# Recognition of an actinomycete polyketide cyclase family protein by a helical minibinder

The target was a polyketide cyclase/dehydrase/lipid transport protein from Actinomycetes: MRPMFEVDGVVRAPLSEVTDLVLTVHAQAVQPDGYQVHVDVDRDRRTLGVQGNWWYRGEYRLEPDPAGTRIVYSVFNVAKRGRALVPLANKLFIGYRESMRRALAEMIRDLERKLA

The starting design was an 83-residue minibinder: MNIREYFPIVLESIAIFYGIDPKEDKKIWKNEDKIDKIIKKYEKSFEKYYKKAKKSKKARKKFEKILDEFTKELKKEVLKILK

Folding the sequences together gives this model.
């Protein structure tokens, strides 16, 4: 499946430590009360998924990098109905790729702080 | 597909892309009459032009305009409710 978009960055910390923090601590932080977001963790693939009820799936994936750990955040359109309309709706949400890039940059800074 | 199947797609985009706190779902619920008025305003034109858009570039452009107008109005109202 091809993502609608991807952002990535590098955490200057070992893969195993970053993976443990993201798949435990961050996974708990993204599980909100009352909003229907489903969180899944796959340690073999090193992924943390955040999936809505209608079309949205965001997925963090952790990969080796020469400077430490690469985090890739991918957004997928997983709609079962009206899939072709999702890109049309999302035209009005200009800047969300940049918002996700900034959010990932903040997450990376936080991870480096915790692991320093 | 109809506007009531499209509407939740828009709500999910609003929630995800604006980082809406899950606790605020109740505010949206309390104001469903305002949201329903917007849905009803566009429902017939959405259905009409969604069907026609498969056969005509002119109808497709009109459908995309209806979609944009509905999505803008819904987005504005939901964000107003959450303020």

The site consisted largely of loops and was rich in aromatic side chains. Binder helix 1 lay against target G52 to Y56 and reached target Y35, N90, F93 and Y96. Helix 2 approached the target loop around D33, while helix 3 covered target L85, L88 and L92. All structures and binding effects described here were predicted by computation, and none is an experimental finding.

## Step 1: D25E

In helix 2, binder D25 only grazed target G34 and Y35. Carrying D25E, the modelled complex appeared about as stable as that of the starting design, which remained the running best. The longer glutamate rested against target Y35, but binder F63 lost contact with target L85.

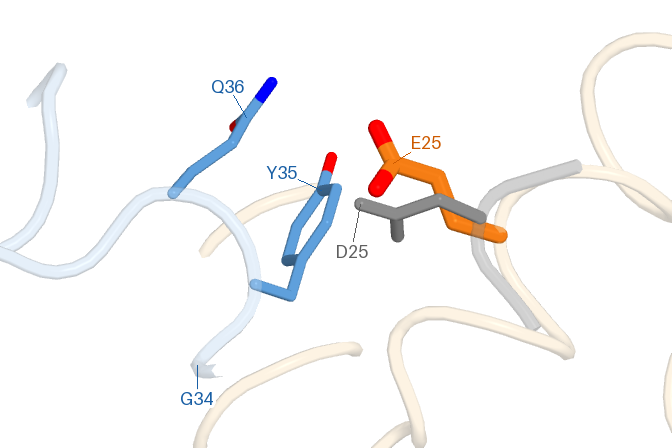
D25E beside target G34, Y35 and Q36, with the old side chain gray, the new one orange and target residues blue. In every panel, a dashed line is a polar contact in that particular model; the text counts only contacts that most of the models share.

## Step 2: P8M, D25E and T71N

D25E returned with P8M and T71N, where proline had touched target W54 and threonine target L92. With these substitutions made, recognition was predicted to improve, and all three entered the running best.

M8 still met target W54, while E25 and N71 hydrogen-bonded to the target backbone at Y35 and L88, respectively. Binder Y6 and V10 gained contacts with target A89. The new bonds may have helped, as may removing a proline from a helix, but no single substitution could be credited.

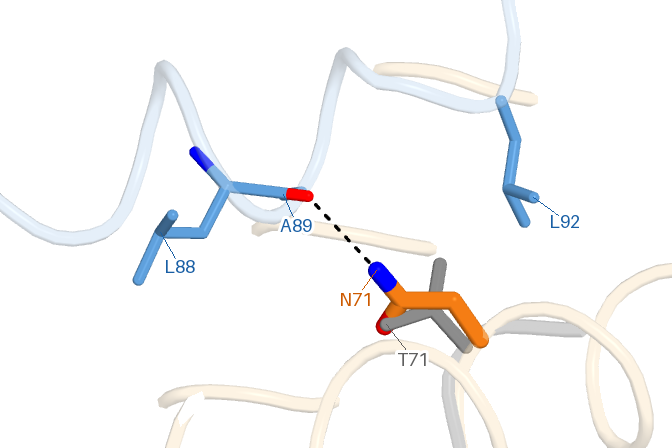
T71N near target L88, A89 and L92.

## Step 3: S13F

Binder S13 hydrogen-bonded to target W55 and N90 and touched target F93. S13F gave what was predicted to be a far poorer binder than the running best, and was discarded. No reliable bound arrangement emerged. A phenyl ring probably could not fit the space occupied by serine, nor could it replace the hydroxyl's bonds.

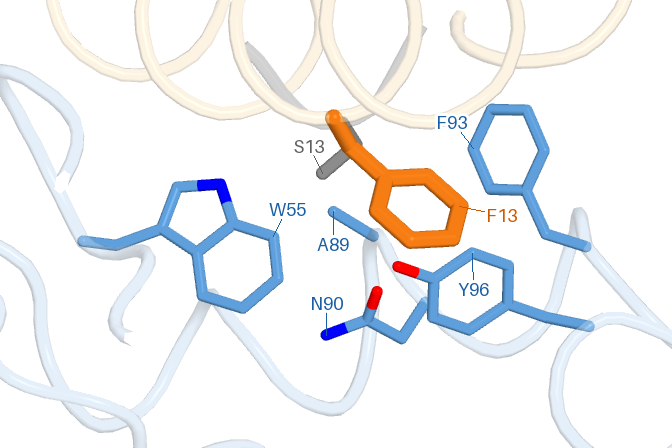
S13F among target W55, A89, N90, F93 and Y96.

## Step 4: I9K and K72M

I9K replaced an isoleucine lying against target W55 and V86, and K72M a lysine that merely brushed target L92. The mutant looked like a large step backward in predicted binding and was dropped. Its placement on the target was uncertain. Burying a charge at position 9 seemed the likelier cause, although neither change was tested alone.

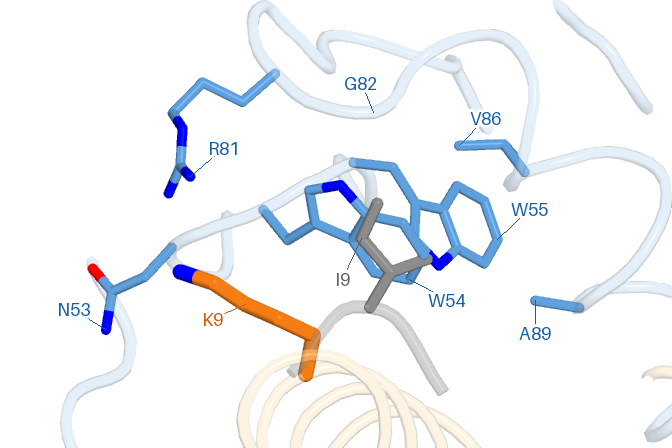
I9K near target W54, W55, G82 and V86.

## Step 5: E69D and N71V

Binder E69 had no lasting target contact, whereas N71 bonded to the backbone of target L88 and touched L92. Benchmarked against the running best, the E69D/N71V variant ranked lower for predicted binding and was set aside. Valine still met target L92 but could not supply the hydrogen bond. That loss was a plausible cause, though aspartate might also have weakened helix 3.

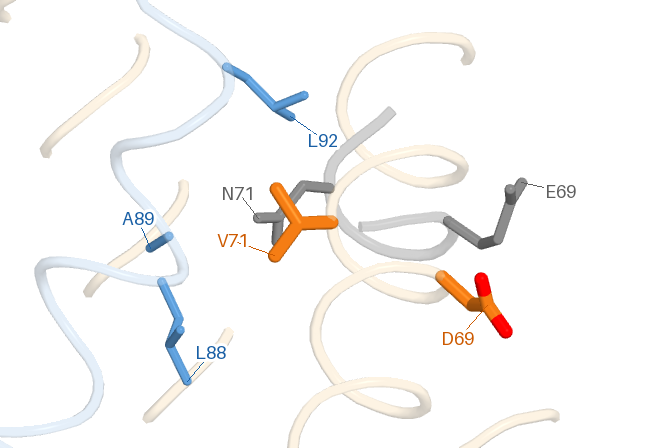
N71V and E69D with target L88, A89 and L92.

## Step 6: P22A

Binder P22, in helix 2, rested on target D33 and G34. Carrying P22A, the modelled complex appeared more stable, and this design became the running best.

Main-chain hydrogen bonds formed between binder A22 and target D33, and between binder I20 and target Y35. Replacing proline frees an amide NH and relaxes the backbone, which may have let this segment settle against the target loop.

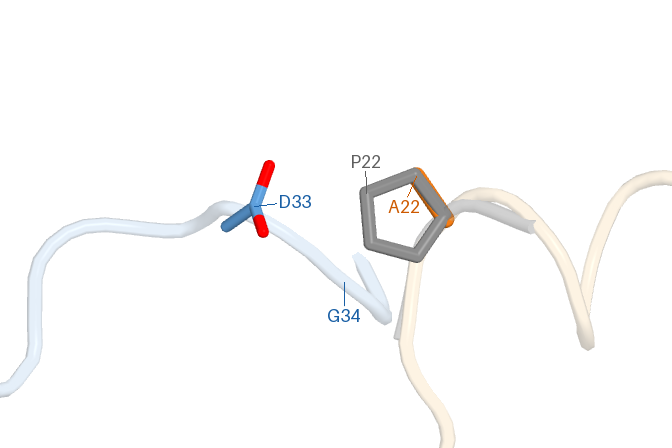
P22A beside target D33 and G34.

## Step 7: A15I and K75L

Binder A15 touched target Y35, and binder K75 touched target L92. With A15I and K75L made, recognition was predicted to improve, and both were carried forward.

Each kept its partner. Binder E25 regained its bond to the backbone of target Y35, while binder I20 lost its own. Fuller nonpolar coverage of the tyrosine and leucine was a reasonable explanation, but the two contributions were not separated.

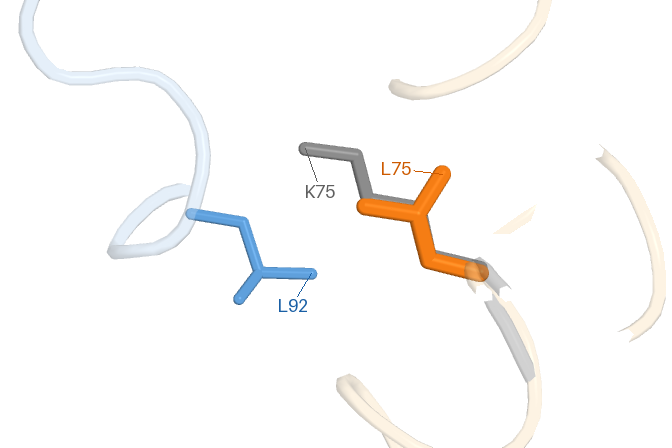
K75L beside target L92.

## Step 8: E12W

Binder E12 hydrogen-bonded to target Y35 and to the target backbone from N53 through Y56. E12W made for a far poorer predicted binder and was rejected. Tryptophan touched target V37, G52 and W55 but formed none of those bonds, and binder F17 lost contact with target W55 and N90. Nonpolar bulk apparently could not replace a carboxylate cradled by backbone amides.

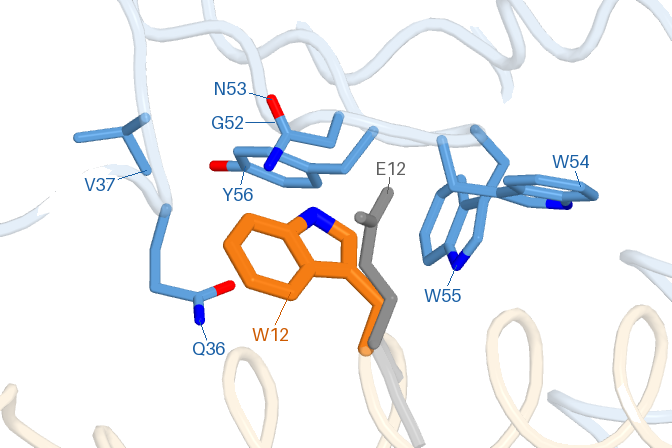
E12W near target V37 and G52 to Y56.

## Step 9: I15W, I16W and F17N

In helix 1, I15 met target Y35, I16 met target Y56, and F17 nestled among target W55, N90, F93 and Y96. The I15W/I16W/F17N mutant looked like a step backward in computed binding and was not kept.

W15 stayed on target Y35, and W16 added target Y35, V37 and V50, but N17 retained only target F93 and Y96. Losing the phenyl ring may have outweighed the added contacts, or the tryptophans may have crowded the site.

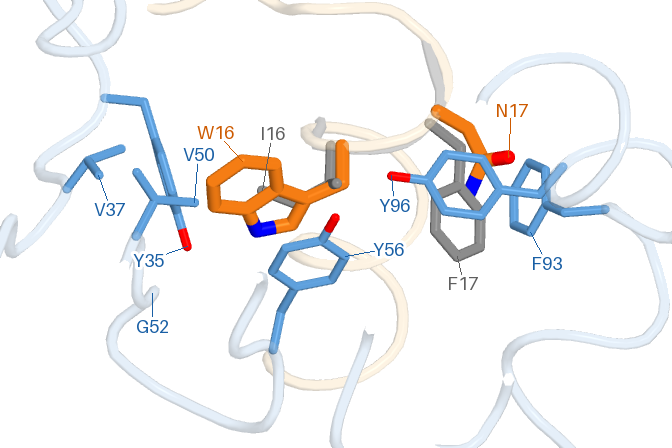
I16W and F17N among target Y35, V37, V50, Y56, F93 and Y96.

## Step 10: M1F and Y18K

Binder M1 lay on target G82 and L85, and binder Y18 on target F93. Benchmarked against the running best, the M1F/Y18K variant ranked about equally for predicted binding and did not replace it. F1 additionally reached target R81, and K18 still touched target F93, perhaps through its methylene groups. Both positions seemed tolerant, unless opposing effects cancelled.

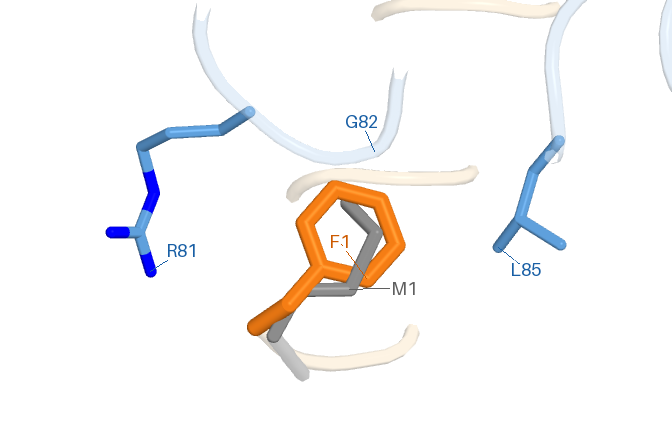
M1F beside target R81, G82 and L85.

## Step 11: M1F, M8L and F17K

M1F was combined with M8L, next to target W54, and F17K, within the target's aromatic cluster. Carrying all three, the modelled complex appeared less stable than the running best, which was retained.

F1 again reached target R81 and L8 kept target W54, but K17 held only target F93. A charged chain in place of the ring was the most plausible liability, although it was not isolated.

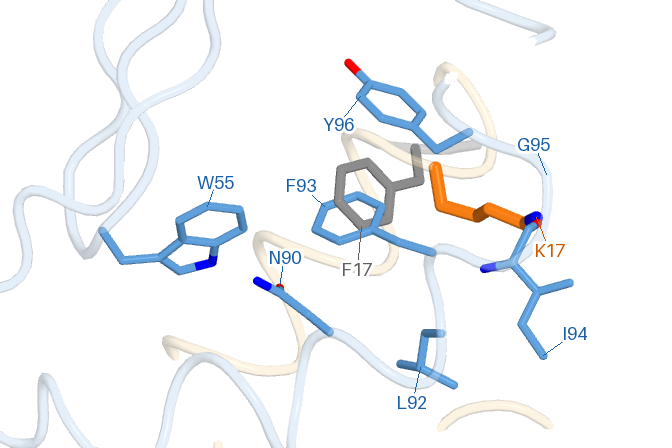
F17K among target W55, N90, F93 and Y96.

## Step 12: I15H

The only partner of binder I15 was target Y35. With I15H made, recognition was expected to continue essentially unaltered, so isoleucine stayed. Histidine also lay against the tyrosine, suggesting that this contact did not require an aliphatic side chain.

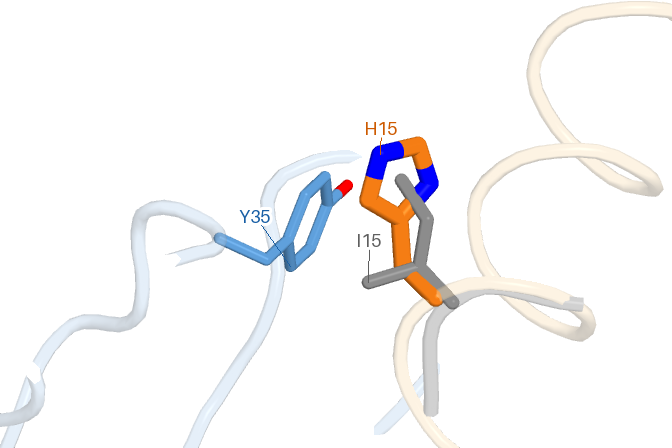
I15H beside target Y35.

## Step 13: I15R and I16V

I15R and I16V altered the isoleucines facing target Y35 and Y56, respectively. The resulting binder was predicted to be on par with the running best and was not adopted. Both contacts survived, and V16 also touched target Y96. Arginine's aliphatic stem probably served at position 15, while valine preserved the branched, nonpolar character of position 16.

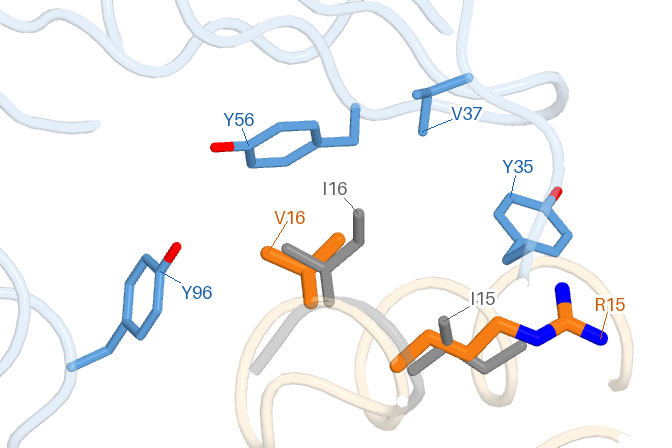
I16V and I15R with target Y35, V37, Y56 and Y96.

## Step 14: I15L

I15L exchanged the isoleucine on target Y35 for its isomer. In predicted binding the mutant looked like an even trade, and the running best stood. Leucine made the same contact, so the position of the branch seemed to matter little.

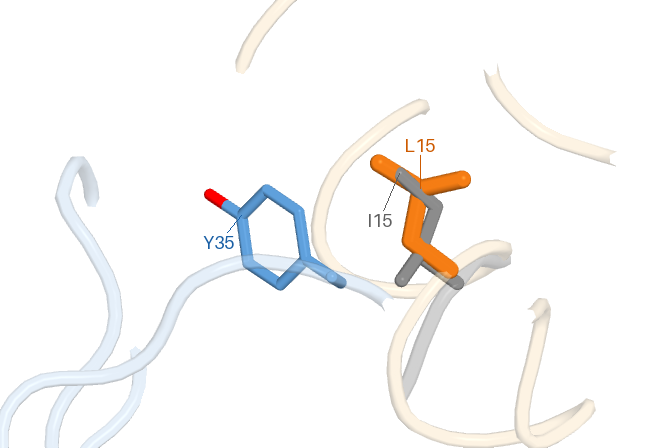
I15L beside target Y35.

## Step 15: M8L, I16T and A22L

Binder M8 touched target W54, I16 touched target Y56, and A22 by now rested on target D33 and G34. Benchmarked against the running best, the M8L/I16T/A22L variant ranked lower for computed binding and was dropped.

All three kept their partners, and T16 added a hydrogen bond to target Y96. However, binder E12 lost its bond to target Y35, and binder F17 parted from target W55 and N90. Helix 1 may have shifted, though the responsible substitution remained unclear.

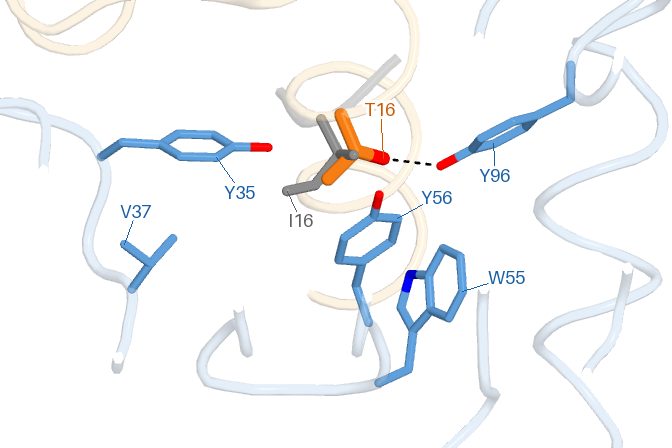
I16T among target Y35, V37, W55, Y56 and Y96.

## Step 16: I15T and F17D

I15T shortened the side chain on target Y35, and F17D replaced the ring among target W55, N90, F93 and Y96. Carrying both, the modelled complex appeared far less stable, and neither was kept.

T15 had no persistent partner, and D17 reached only target F93 and Y96. Placing a carboxylate among aromatic rings probably carried a desolvation cost, perhaps compounded by the lost contact at position 15.

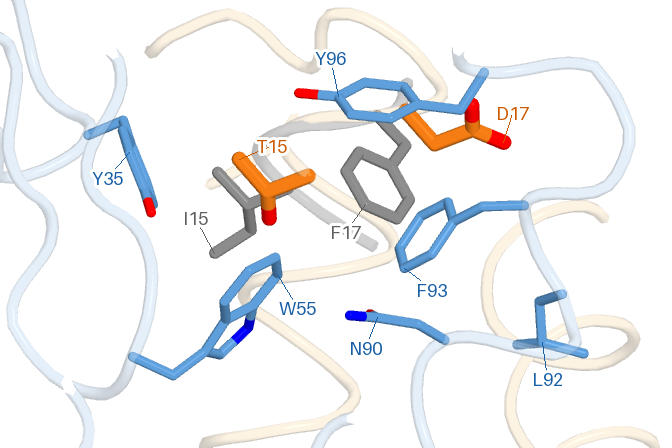
F17D and I15T with target Y35, W55, N90, F93 and Y96.

## Step 17: E12Q and E64R

Binder E12 held the target backbone from N53 to Y56, while binder E64 leaned on target L88. With E12Q and E64R made, recognition was predicted to deteriorate sharply, and the pair was rejected.

R64 still touched target L88, but Q12 kept hydrogen bonds only to the backbone of target W55 and Y56. Glutamine has glutamate's size but lacks its charge and trades an acceptor for a donor. This pointed to a need for the carboxylate, without excluding an effect of E64R.

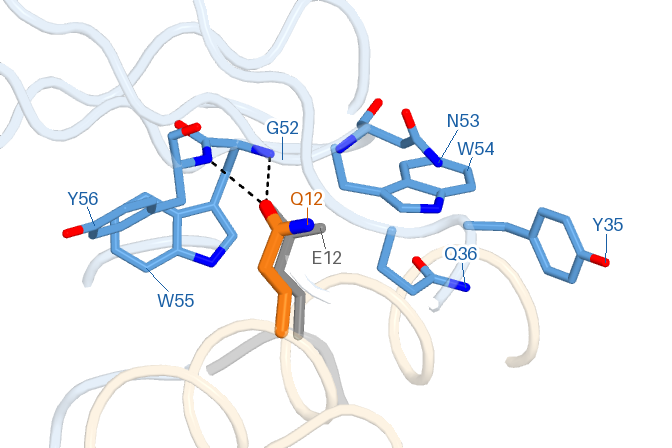
E12Q near target Y35 and G52 to Y56.

## Step 18: E12L and I14T

E12L replaced the same glutamate, and I14T an isoleucine lying on target F93. Together they gave a far poorer predicted binder, which was discarded. The complex could not be modelled with confidence. Leucine's inability to accept side-chain hydrogen bonds was the likely cause, although I14T may have contributed.

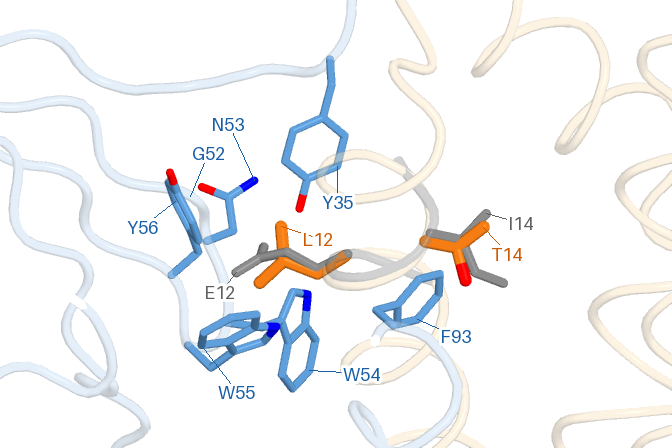
E12L and I14T, laid onto the earlier design's pose, with target Y35, G52 to Y56 and F93.

## Step 19: E12Y

E12Y put a phenol in place of the carboxylate bonded to target Y35 and N53 to Y56. The mutant looked like a large step backward in predicted binding, leaving the running best unchanged. No dependable binding geometry was found. Presumably one hydroxyl on a bulky ring could not reproduce the glutamate's network.

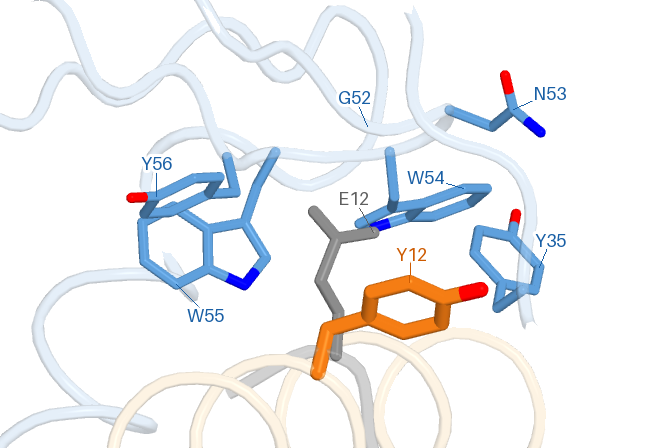
E12Y near target Y35 and G52 to Y56.

## The resulting design

The overall best carried P8M, A15I, P22A, D25E, T71N and K75L. Its predicted binding was far better than that of the start, and its interface was modelled with confidence.

Its sequence was: MNIREYFMIVLESIIIFYGIDAKEEKKIWKNEDKIDKIIKKYEKSFEKYYKKAKKSKKARKKFEKILDEFNKELLKEVLKILK

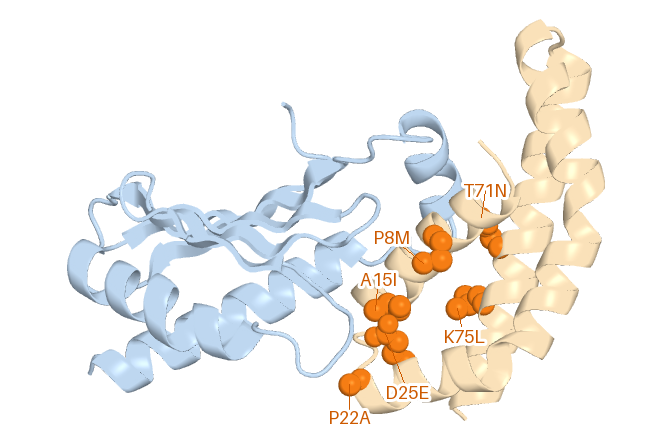
The final complex, with the target pale blue, the binder pale orange and side chains that differ from the start as orange spheres.

## What the target wants

The predictions favored a precisely fitted helix 1. They most clearly called for glutamate at binder position 12, bonded to the target backbone from N53 to Y56, since every variant lacking it fared far worse. They also favored a small hydrogen-bonding serine at 13 over phenylalanine. Combined substitutions suggested a nonpolar isoleucine at 9, isoleucine or valine at 16, and phenylalanine at 17 against target W55, F93 and Y96.

Around this core, the predictions favored alanine over proline at binder position 22. As parts of successful combinations, they supported methionine at 8, glutamate at 25, asparagine at 71 for the backbone of target L88, and leucine at 75 against target L92. Position 15 accepted varied side chains long enough to reach target Y35. The changes to avoid were loss of the carboxylate at 12, bulk at 13 and, with less certainty, charge at 9 or a polar or charged residue at 17.